Mutating a minibinder against a Myb-like domain-containing protein

The starting design is an 89-residue helical minibinder, modelled with its first, second and fourth helices making most of the contact with a Myb-like domain-containing protein from Zoopagomycota. All structures and binding outcomes here come from computation, not measurement.

Target sequence: MRQQFSRRPEFPETQDMIDDEGTLNQEYFQPPKDALPSVERKWGDEEKQKLLEGIERYGIGHFREISESLLPNWSPNDLRMKSIRVMGRQNLQLYKDWRGDIAAVQREYERNKEIGLKLGTWKGGALVYDDDGLVLKAIEESNRQCPP

Starting design: GSSSSSAFKKLSFKQAYDRIFEFADQFKELYGLDDDALDEVINIDVKGMTKKELYDTLAEIGYKLAERYGIPEDNIRKLLALEREAIFQ

Computed backbone of the complex, before any changes:
Amino acid sequence: MRQQFSRRPEFPETQDMIDDEGTLNQEYFQPPKDALPSVERKWGDEEKQKLLEGIERYGIGHFREISESLLPNWSPNDLRMKSIRVMGRQNLQLYKDWRGDIAAVQREYERNKEIGLKLGTWKGGALVYDDDGLVLKAIEESNRQCPP
Amino acid sequence: GSSSSSAFKKLSFKQAYDRIFEFADQFKELYGLDDDALDEVINIDVKGMTKKELYDTLAEIGYKLAERYGIPEDNIRKLLALEREAIFQ
């Protein structure tokens, strides 16, 4: 489906901040040259591998155990959020206690991506839920055909 | 639903939600952040949420990300102004 329109603000100040295609004008949003963004902790491949080990060993929803045993610098809530992108699903409730190795995680990620692309709900690297419950219904249908 | 005519069409909830991800992704690239910067955006559960609740949640997330990544609060204010115009006007 074609995009109906790019929304332009009506006021001069905001009009210059975005173009007709929805692209932000970088001049208005540049980081300060001397103050680069910083993070107090860094999430990289090593941390992702430990999370994958934790999912296989303890399961989705056991983030306290994963935190305490494998990733003590990351809270259980941090690990839940990281698992959203690892599994490719915004809400992990239907994965409660699910355990899988890296291949199983990858299969779930691809399954969630396929659903999201069909429904237009693949955003930010995850299948995101809609307000009308269409994503949840598609997940339940998919689970009926092929349990995770 | 029917819409009233105006010089400025407002977005549906779905369109407004989608635009949040597009803005977040552009900001992530502009600041050279990796995908973990999207954690709070992906964590939004929109079930039953009104547009006002969505906007208020975005404001909370935006200022949290500004503090975490050193993003000027004025840049968050500008993004929120664009989103408010698109959502409510």
């Amino acid at each position: 489906m074609r995009q109906q329109f790019s929304r332009r603000p009506e006021f001069p100040e905001t009009q210059d901040m975005i173009d007709d295609e929805g692209t932000l004008n970088q001049e208005y949003f540049q980081p300060p040259k001397d103050a680069l963004p910083s993070v107090e902790r860094k999430w990289g491949d090593e941390e992702k591998q430990k999370l994958l080990e934790g999912i296989e060993r303890y399961g989705i929803g056991h983030f306290r155990e994963i935190s305490e045993s494998l990733l003590p610098n990351w809270s259980p809530n941090d690990l839940r959020m990281k698992s959203i992108r690892v599994m490719g699903r915004q809400n992990l409730q239907l994965y409660k206690d699910w355990r899988g190795d890296i291949a199983a995680v990858q299969r779930e990620y691809e399954r969630n991506k396929e659903i999201g692309l069909k429904l237009g709900t693949w955003k930010g690297g995850a299948l995101v839920y809609d307000d009308d419950g269409l994503v949840l219904k598609a997940i339940e249908e998919s689970n009926r055909q092929c349990p995770p | 639903g029917s819409s009233s005519s105006s010089a400025f069409k407002k977005l549906s909830f779905k369109q407004a939600y989608d635009r949040i991800f597009e803005f977040a992704d552009q900001f992530k690239e502009l600041y050279g952040l990796d995908d973990d910067a999207l954690d709070e955006v992906i964590n939004i559960d929109v079930k039953g949420m009104t547009k006002k609740e969505l906007y208020d949640t975005l404001a909370e997330i935006g200022y949290k990300l500004a503090e975490r990544y050193g993003i000027p609060e004025d840049n968050i204010r500008k993004l929120l102004a664009l989103e408010r115009e698109a959502i409510f006007q």

The binder's first and fourth helices lie against a largely hydrophobic target patch that includes Met17, Ile18, Leu24 and Phe29. Acidic residues on its second helix pair with the target's Lys82 and Arg85, while its first helix also reaches the target loop around Lys123. Each mutant is made from, and compared with, the parent sequence, meaning the best design so far.

What happens when the binder's valine 46 is changed to leucine? Predicted binding is reduced. Val46 sits in a loop and only grazes the target's Tyr129 and Asp131. The mutant cannot be placed reliably on the target, and such faint contacts do not explain why.

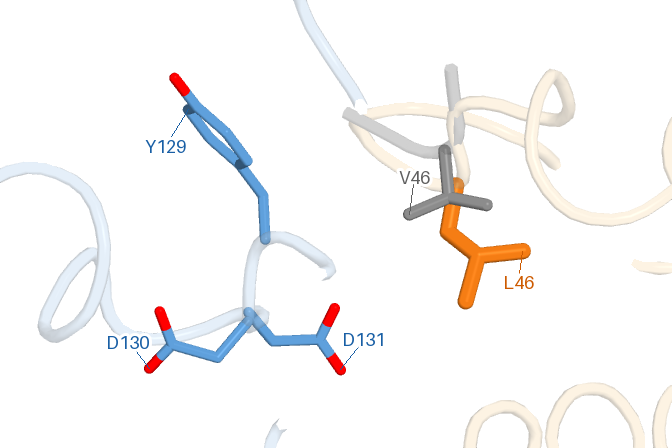
Valine 46 to leucine near the target's Tyr129, Asp130 and Asp131, with the old side chain gray, the new one orange and target residues blue. Throughout, dashed lines are the polar contacts of just the one model drawn; the text follows the consensus of the predictions, so the two can differ.

How does the binder respond to changing lysine 9 to alanine? Predicted binding is unchanged. Neither residue makes lasting contact with the target from this loop, so the long, charged side chain appears dispensable. The parent sequence is kept.

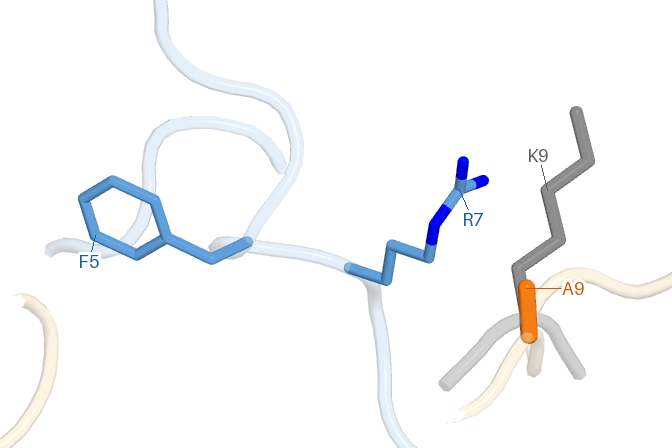
Lysine 9 to alanine, with the target's Phe5 and Arg7.

What about phenylalanine 8 to tyrosine, leucine 30 to glutamine and isoleucine 42 to glutamine together? Predicted affinity falls, and no dependable pose emerges. In the parent sequence, loop residue Phe8 rests on the target's Arg7, first-helix Leu30 on its Gln26 and Phe29, and second-helix Ile42 on its Ile84 and Gln90. Every replacement is more polar, which may spoil this packing, but none can be singled out.

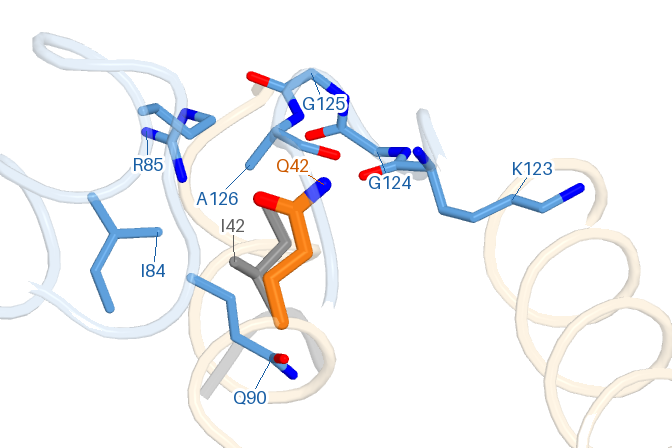
Isoleucine 42 to glutamine, overlaid on the parent's pose near the target's Ile84, Arg85 and Gln90.

What follows from aspartate 18 to glycine, phenylalanine 21 to tyrosine and aspartate 45 to serine? The combination is predicted to weaken binding, leaving the pose uncertain. On the parent's first helix, Asp18 forms a salt bridge with the target's Lys123, and Phe21 lies against its Lys123 and Gly124; loop residue Asp45 has no stable contact. Glycine removes the charge and tends to destabilize helices, a plausible cause that these joint mutations cannot confirm.

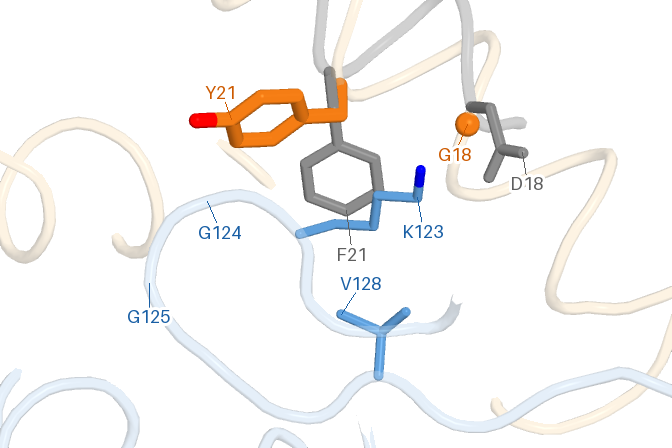
Phenylalanine 21 to tyrosine and aspartate 18 to glycine, overlaid on the parent's pose beside the target's Lys123 and Gly124.

What is the effect of aspartate 35 to alanine on its own? Predicted binding is reduced. Asp35, in the loop before the second helix, leans on the target's Arg85 and hydrogen-bonds to it through the backbone. Alanine could keep a backbone bond, yet the mutant has no reliable pose, suggesting that the acidic side chain matters beside this basic stretch of the target.

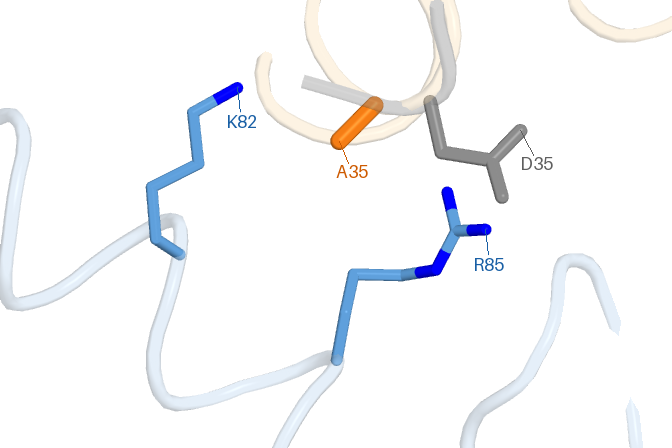
Aspartate 35 to alanine, with the target's Lys82 and Arg85.

How do leucine 11 to glutamate, tyrosine 31 to tryptophan and leucine 79 to glutamine fare together? Predicted affinity falls, with no trustworthy placement. Loop residue Leu11 has no regular target contact, but first-helix Tyr31 hydrogen-bonds to the backbone of the target's Phe29 and touches its Pro31. Fourth-helix Leu79 covers the target's Leu24 and Phe29. Losing the tyrosine hydroxyl or putting an amide on that oily patch could each be costly.

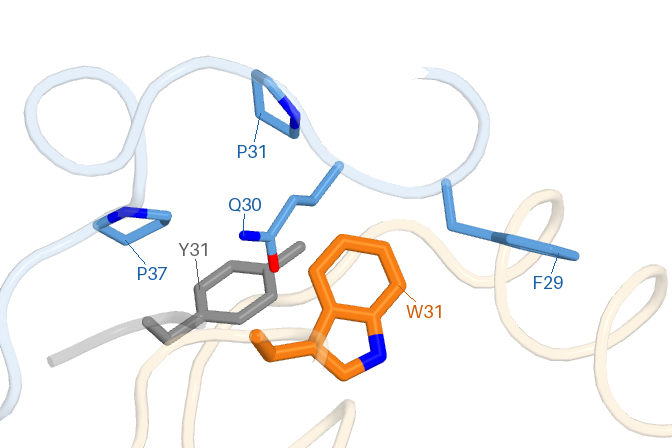
Tyrosine 31 to tryptophan, with the target's Phe29, Gln30, Pro31 and Pro37.

What results from alanine 7 to tyrosine, phenylalanine 21 to tryptophan and leucine 82 to tryptophan? Predicted binding is reduced, and the mutant finds no convincing pose. Loop residue Ala7 makes no consistent contact, whereas Phe21 meets the target's Lys123 and Gly124, and fourth-helix Leu82 nestles against its Thr14, Met17 and Ile18. The larger rings may crowd these sites, though their effects cannot be separated.

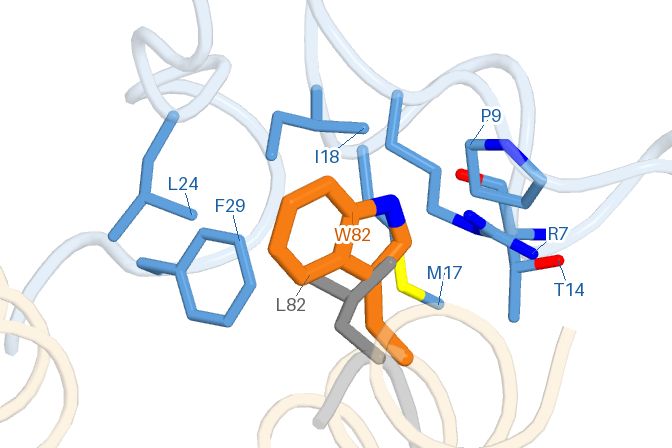
Leucine 82 to tryptophan, overlaid on the parent's pose among the target's Thr14, Met17, Ile18, Leu24 and Phe29.

What does lysine 14 to arginine do? Predicted binding is greatly improved, and this mutant becomes the parent sequence. Lys14, on the first helix, only brushes the target's Gly120. Arg14 lies near the target's Lys123, a pairing of like charges that cannot itself explain the gain.

The pose shifts, however. The binder's Arg19 and Glu22 now meet the target's Gln3, and its Glu29 forms a salt bridge with the target's Arg2. Its Gln26 loses a hydrogen bond to the backbone of the target's Leu24, and its Asp39 leaves the target's Met81. The benefit probably comes from this new hold on the target's N-terminal segment.

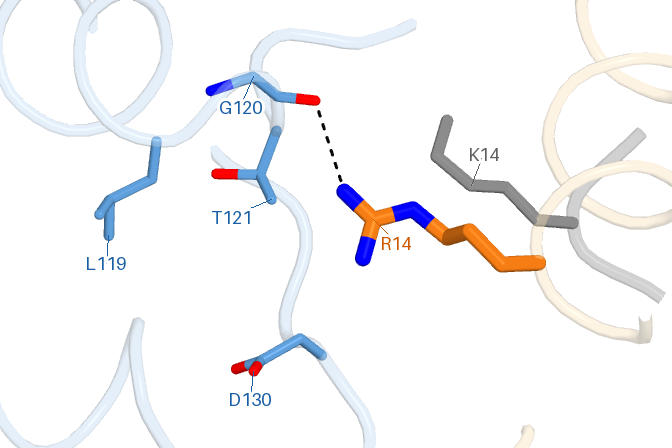
Lysine 14 to arginine, with the target's Leu119, Gly120, Thr121 and Asp130.

And leucine 82 to serine? Predicted affinity falls sharply, and the pose becomes unreliable. In the new parent sequence, Leu82 fits against the target's Phe5, Met17 and Ile18. Small, polar serine probably leaves this hydrophobic site unfilled, and here no other mutation shares the blame.

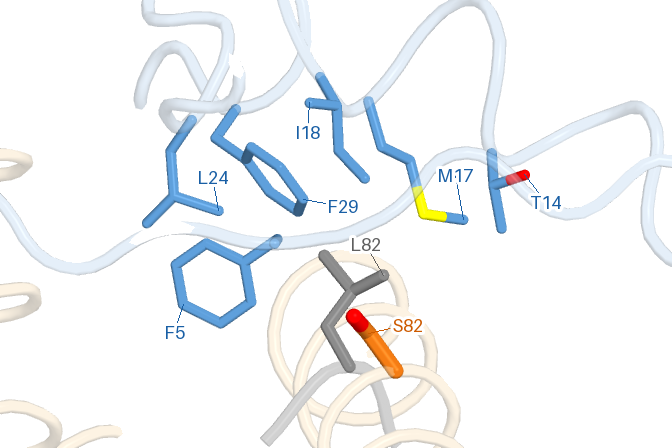
Leucine 82 to serine, overlaid on the parent's pose near the target's Phe5, Met17 and Ile18.

What comes of serine 12 to threonine? Predicted binding is essentially unchanged, so the parent sequence stays. Neither residue engages the target from this loop, leaving the added methyl group nothing there to act on.

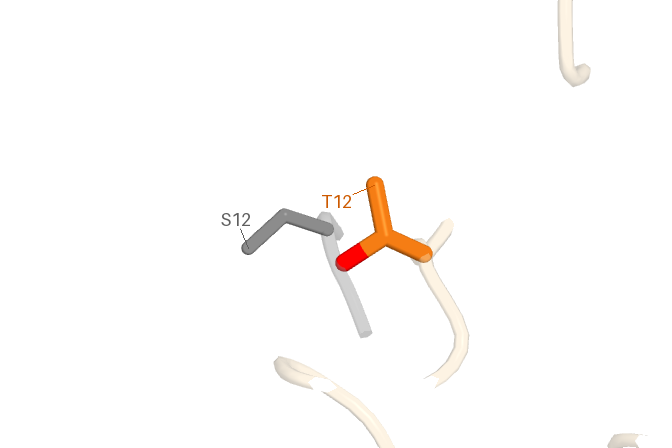
Serine 12 to threonine, with no target residue close enough to draw.

How does lysine 78 to arginine compare? It is predicted to strengthen binding and is carried forward. Lys78, on the fourth helix, lies across the target's Met17, Tyr28 and Phe29 and hydrogen-bonds to Tyr28. Arg78 keeps the packing with Met17 and Tyr28 and forms a salt bridge with the target's Glu13. Its broad, flat end may cover this surface better than lysine does, with the charge pairing a possible extra.

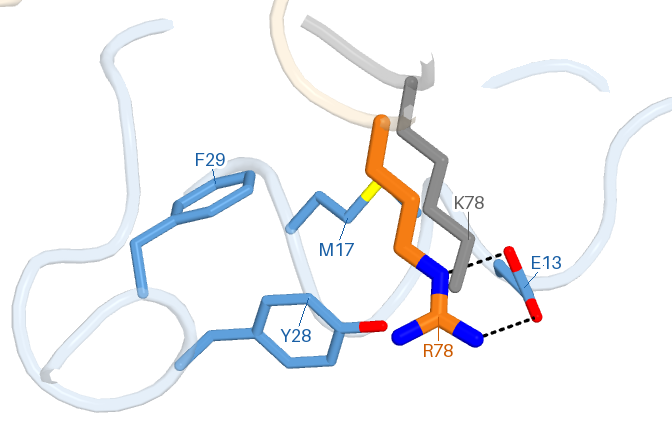
Lysine 78 to arginine, with the target's Glu13, Met17, Tyr28 and Phe29.

What happens with arginine 84 to aspartate? Predicted binding is greatly reduced. Arg84, on the fourth helix, has no persistent target contact, while Asp84 gains a salt bridge with the target's Arg8. But the pose shifts, and the binder's Arg19 and Glu22 let go of the target's Gln3. Its Phe23 returns to the target's Ile18 and Leu24, as in the starting design. The new salt bridge apparently cannot make up for the lost arrangement.

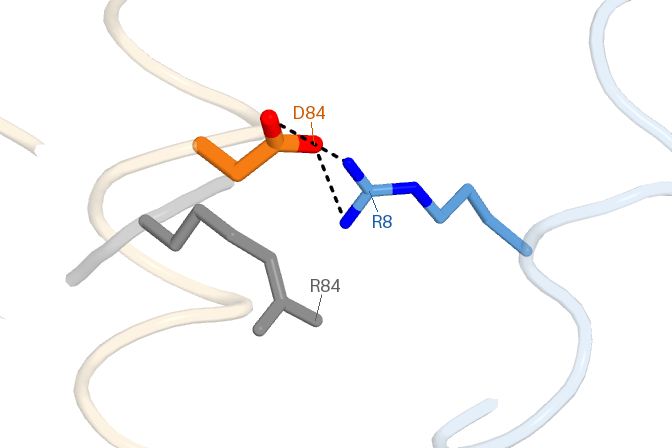
Arginine 84 to aspartate, with the target's Arg8.

What about serine 12 to threonine combined with isoleucine 42 to valine and asparagine 43 to alanine? Predicted affinity rises, and all three mutations enter the parent sequence. Thr12 still makes no lasting contact. On the second helix, Ile42 touched the target's Ile84, Gln90, Ala126 and Val128; Val42 sits against its Ile84 and Arg85 and keeps the backbone hydrogen bond to Gln90. Ala43 retains Asn43's contact with the target's Met81 but loses the hydrogen bond to its Arg80.

Elsewhere, the binder's Arg14 gains a hydrogen bond to the backbone of the target's Gly120. Since Thr12 alone was neutral, the smaller side chains at 42 and 43 may let the helix settle better, though neither is tested separately.

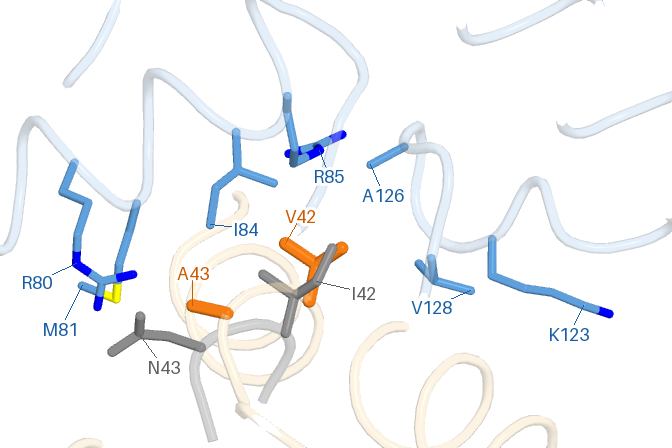
Isoleucine 42 to valine and asparagine 43 to alanine, with the target's Arg80, Met81, Ile84 and Arg85.

How does arginine 84 to aspartate behave in this parent sequence? Predicted affinity again falls steeply. This time neither residue holds a target contact, yet the pose shifts and the binder's Arg19 again loses the target's Gln3 and Gln4. The charge reversal may act indirectly, perhaps through the binder's own structure; contacts at position 84 do not explain it.

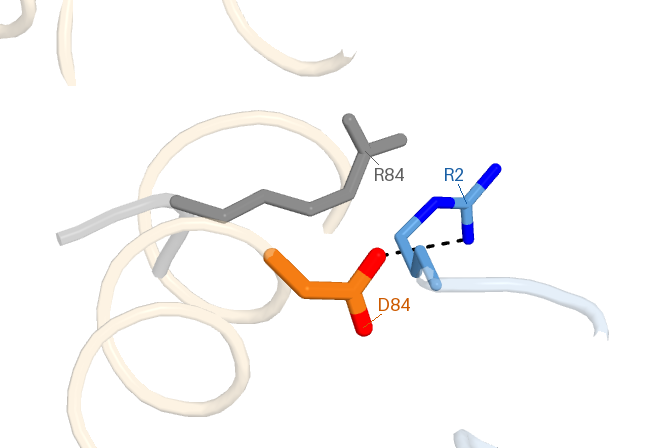
Arginine 84 to aspartate, with the target's Arg2.

What follows from phenylalanine 23 to tyrosine, leucine 82 to isoleucine and glutamate 83 to leucine? Together they are predicted to weaken binding. First-helix Phe23 only skims the target's Gln3 and Phe5, whereas Tyr23 lies on its Ile18 and Leu24 in a shifted pose. Ile82 keeps Leu82's contacts with the target's Met17 and Ile18 but loses Phe5 and Phe29. Leu83 cannot make Glu83's hydrogen bond to the target's Gln3. A looser hold on the target's N-terminal segment is a likely cause, but no single mutation is isolated.

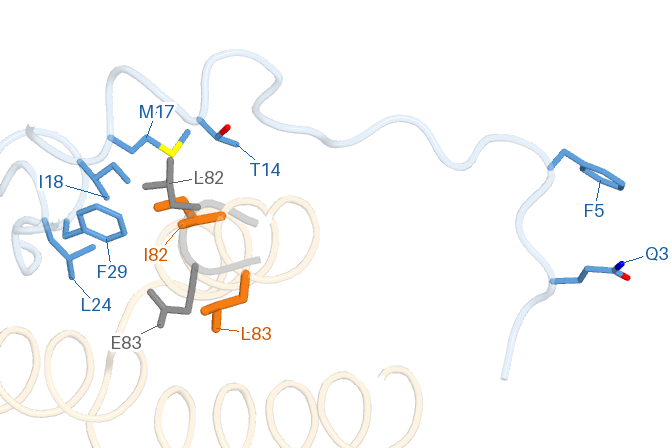
Leucine 82 to isoleucine and glutamate 83 to leucine, with the target's Gln3, Phe5, Met17, Ile18 and Phe29.

What does arginine 78 to tyrosine do? Predicted binding is about the same, and arginine is retained. In this parent sequence, Arg78 rests on the target's Met17 and Tyr28 and hydrogen-bonds to Tyr28, without the earlier salt bridge. Tyr78 rests on the target's Met17 and Phe29 instead. A large, flat group over Met17 therefore seems to matter more than positive charge.

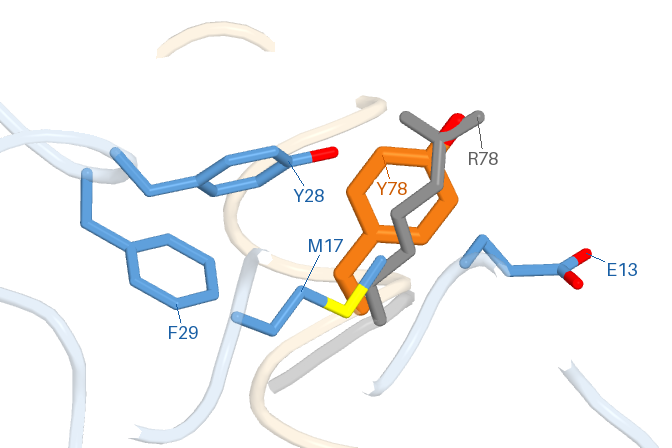
Arginine 78 to tyrosine, with the target's Glu13, Met17, Tyr28 and Phe29.

The best design overall carries serine 12 to threonine, lysine 14 to arginine, isoleucine 42 to valine, asparagine 43 to alanine and lysine 78 to arginine. Its predicted binding is greatly improved over the start, and its interface is modelled with confidence.

Final design: GSSSSSAFKKLTFRQAYDRIFEFADQFKELYGLDDDALDEVVAIDVKGMTKKELYDTLAEIGYKLAERYGIPEDNIRRLLALEREAIFQ

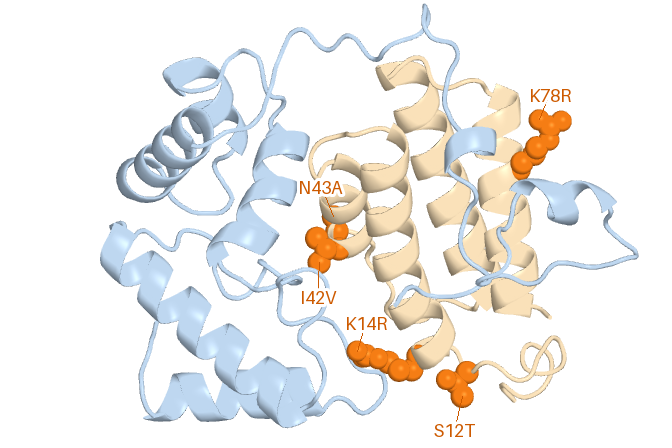
The whole final complex, with the target pale blue, the binder pale orange and side chains that differ from the start as orange spheres.

Against this target, the predictions favor hydrophobic cover for its Phe5, Met17, Ile18, Leu24 and Phe29, supplied by the binder's Leu82, Leu79, Leu30 and Tyr31, with arginine or tyrosine at position 78. They favor acidic binder residues at 18, 35 and 39, facing the target's Lys123, Arg85 and Lys82, and small nonpolar ones at 42 and 43, taken as a pair. Arginine at binder position 14 accompanies the preferred pose, in which the binder's Arg19, Glu22, Glu29 and Glu83 hold the target's Arg2 and Gln3.

Binder positions 9 and 12 tolerate the mutations tried. The predictions argue against serine at 82, alanine at 35, leucine at 46 and aspartate at 84, and, less certainly, against combinations that put polar or much bulkier side chains into the packed sites. Above all, they disfavor trading the hold on the target's N-terminal segment for a new contact elsewhere.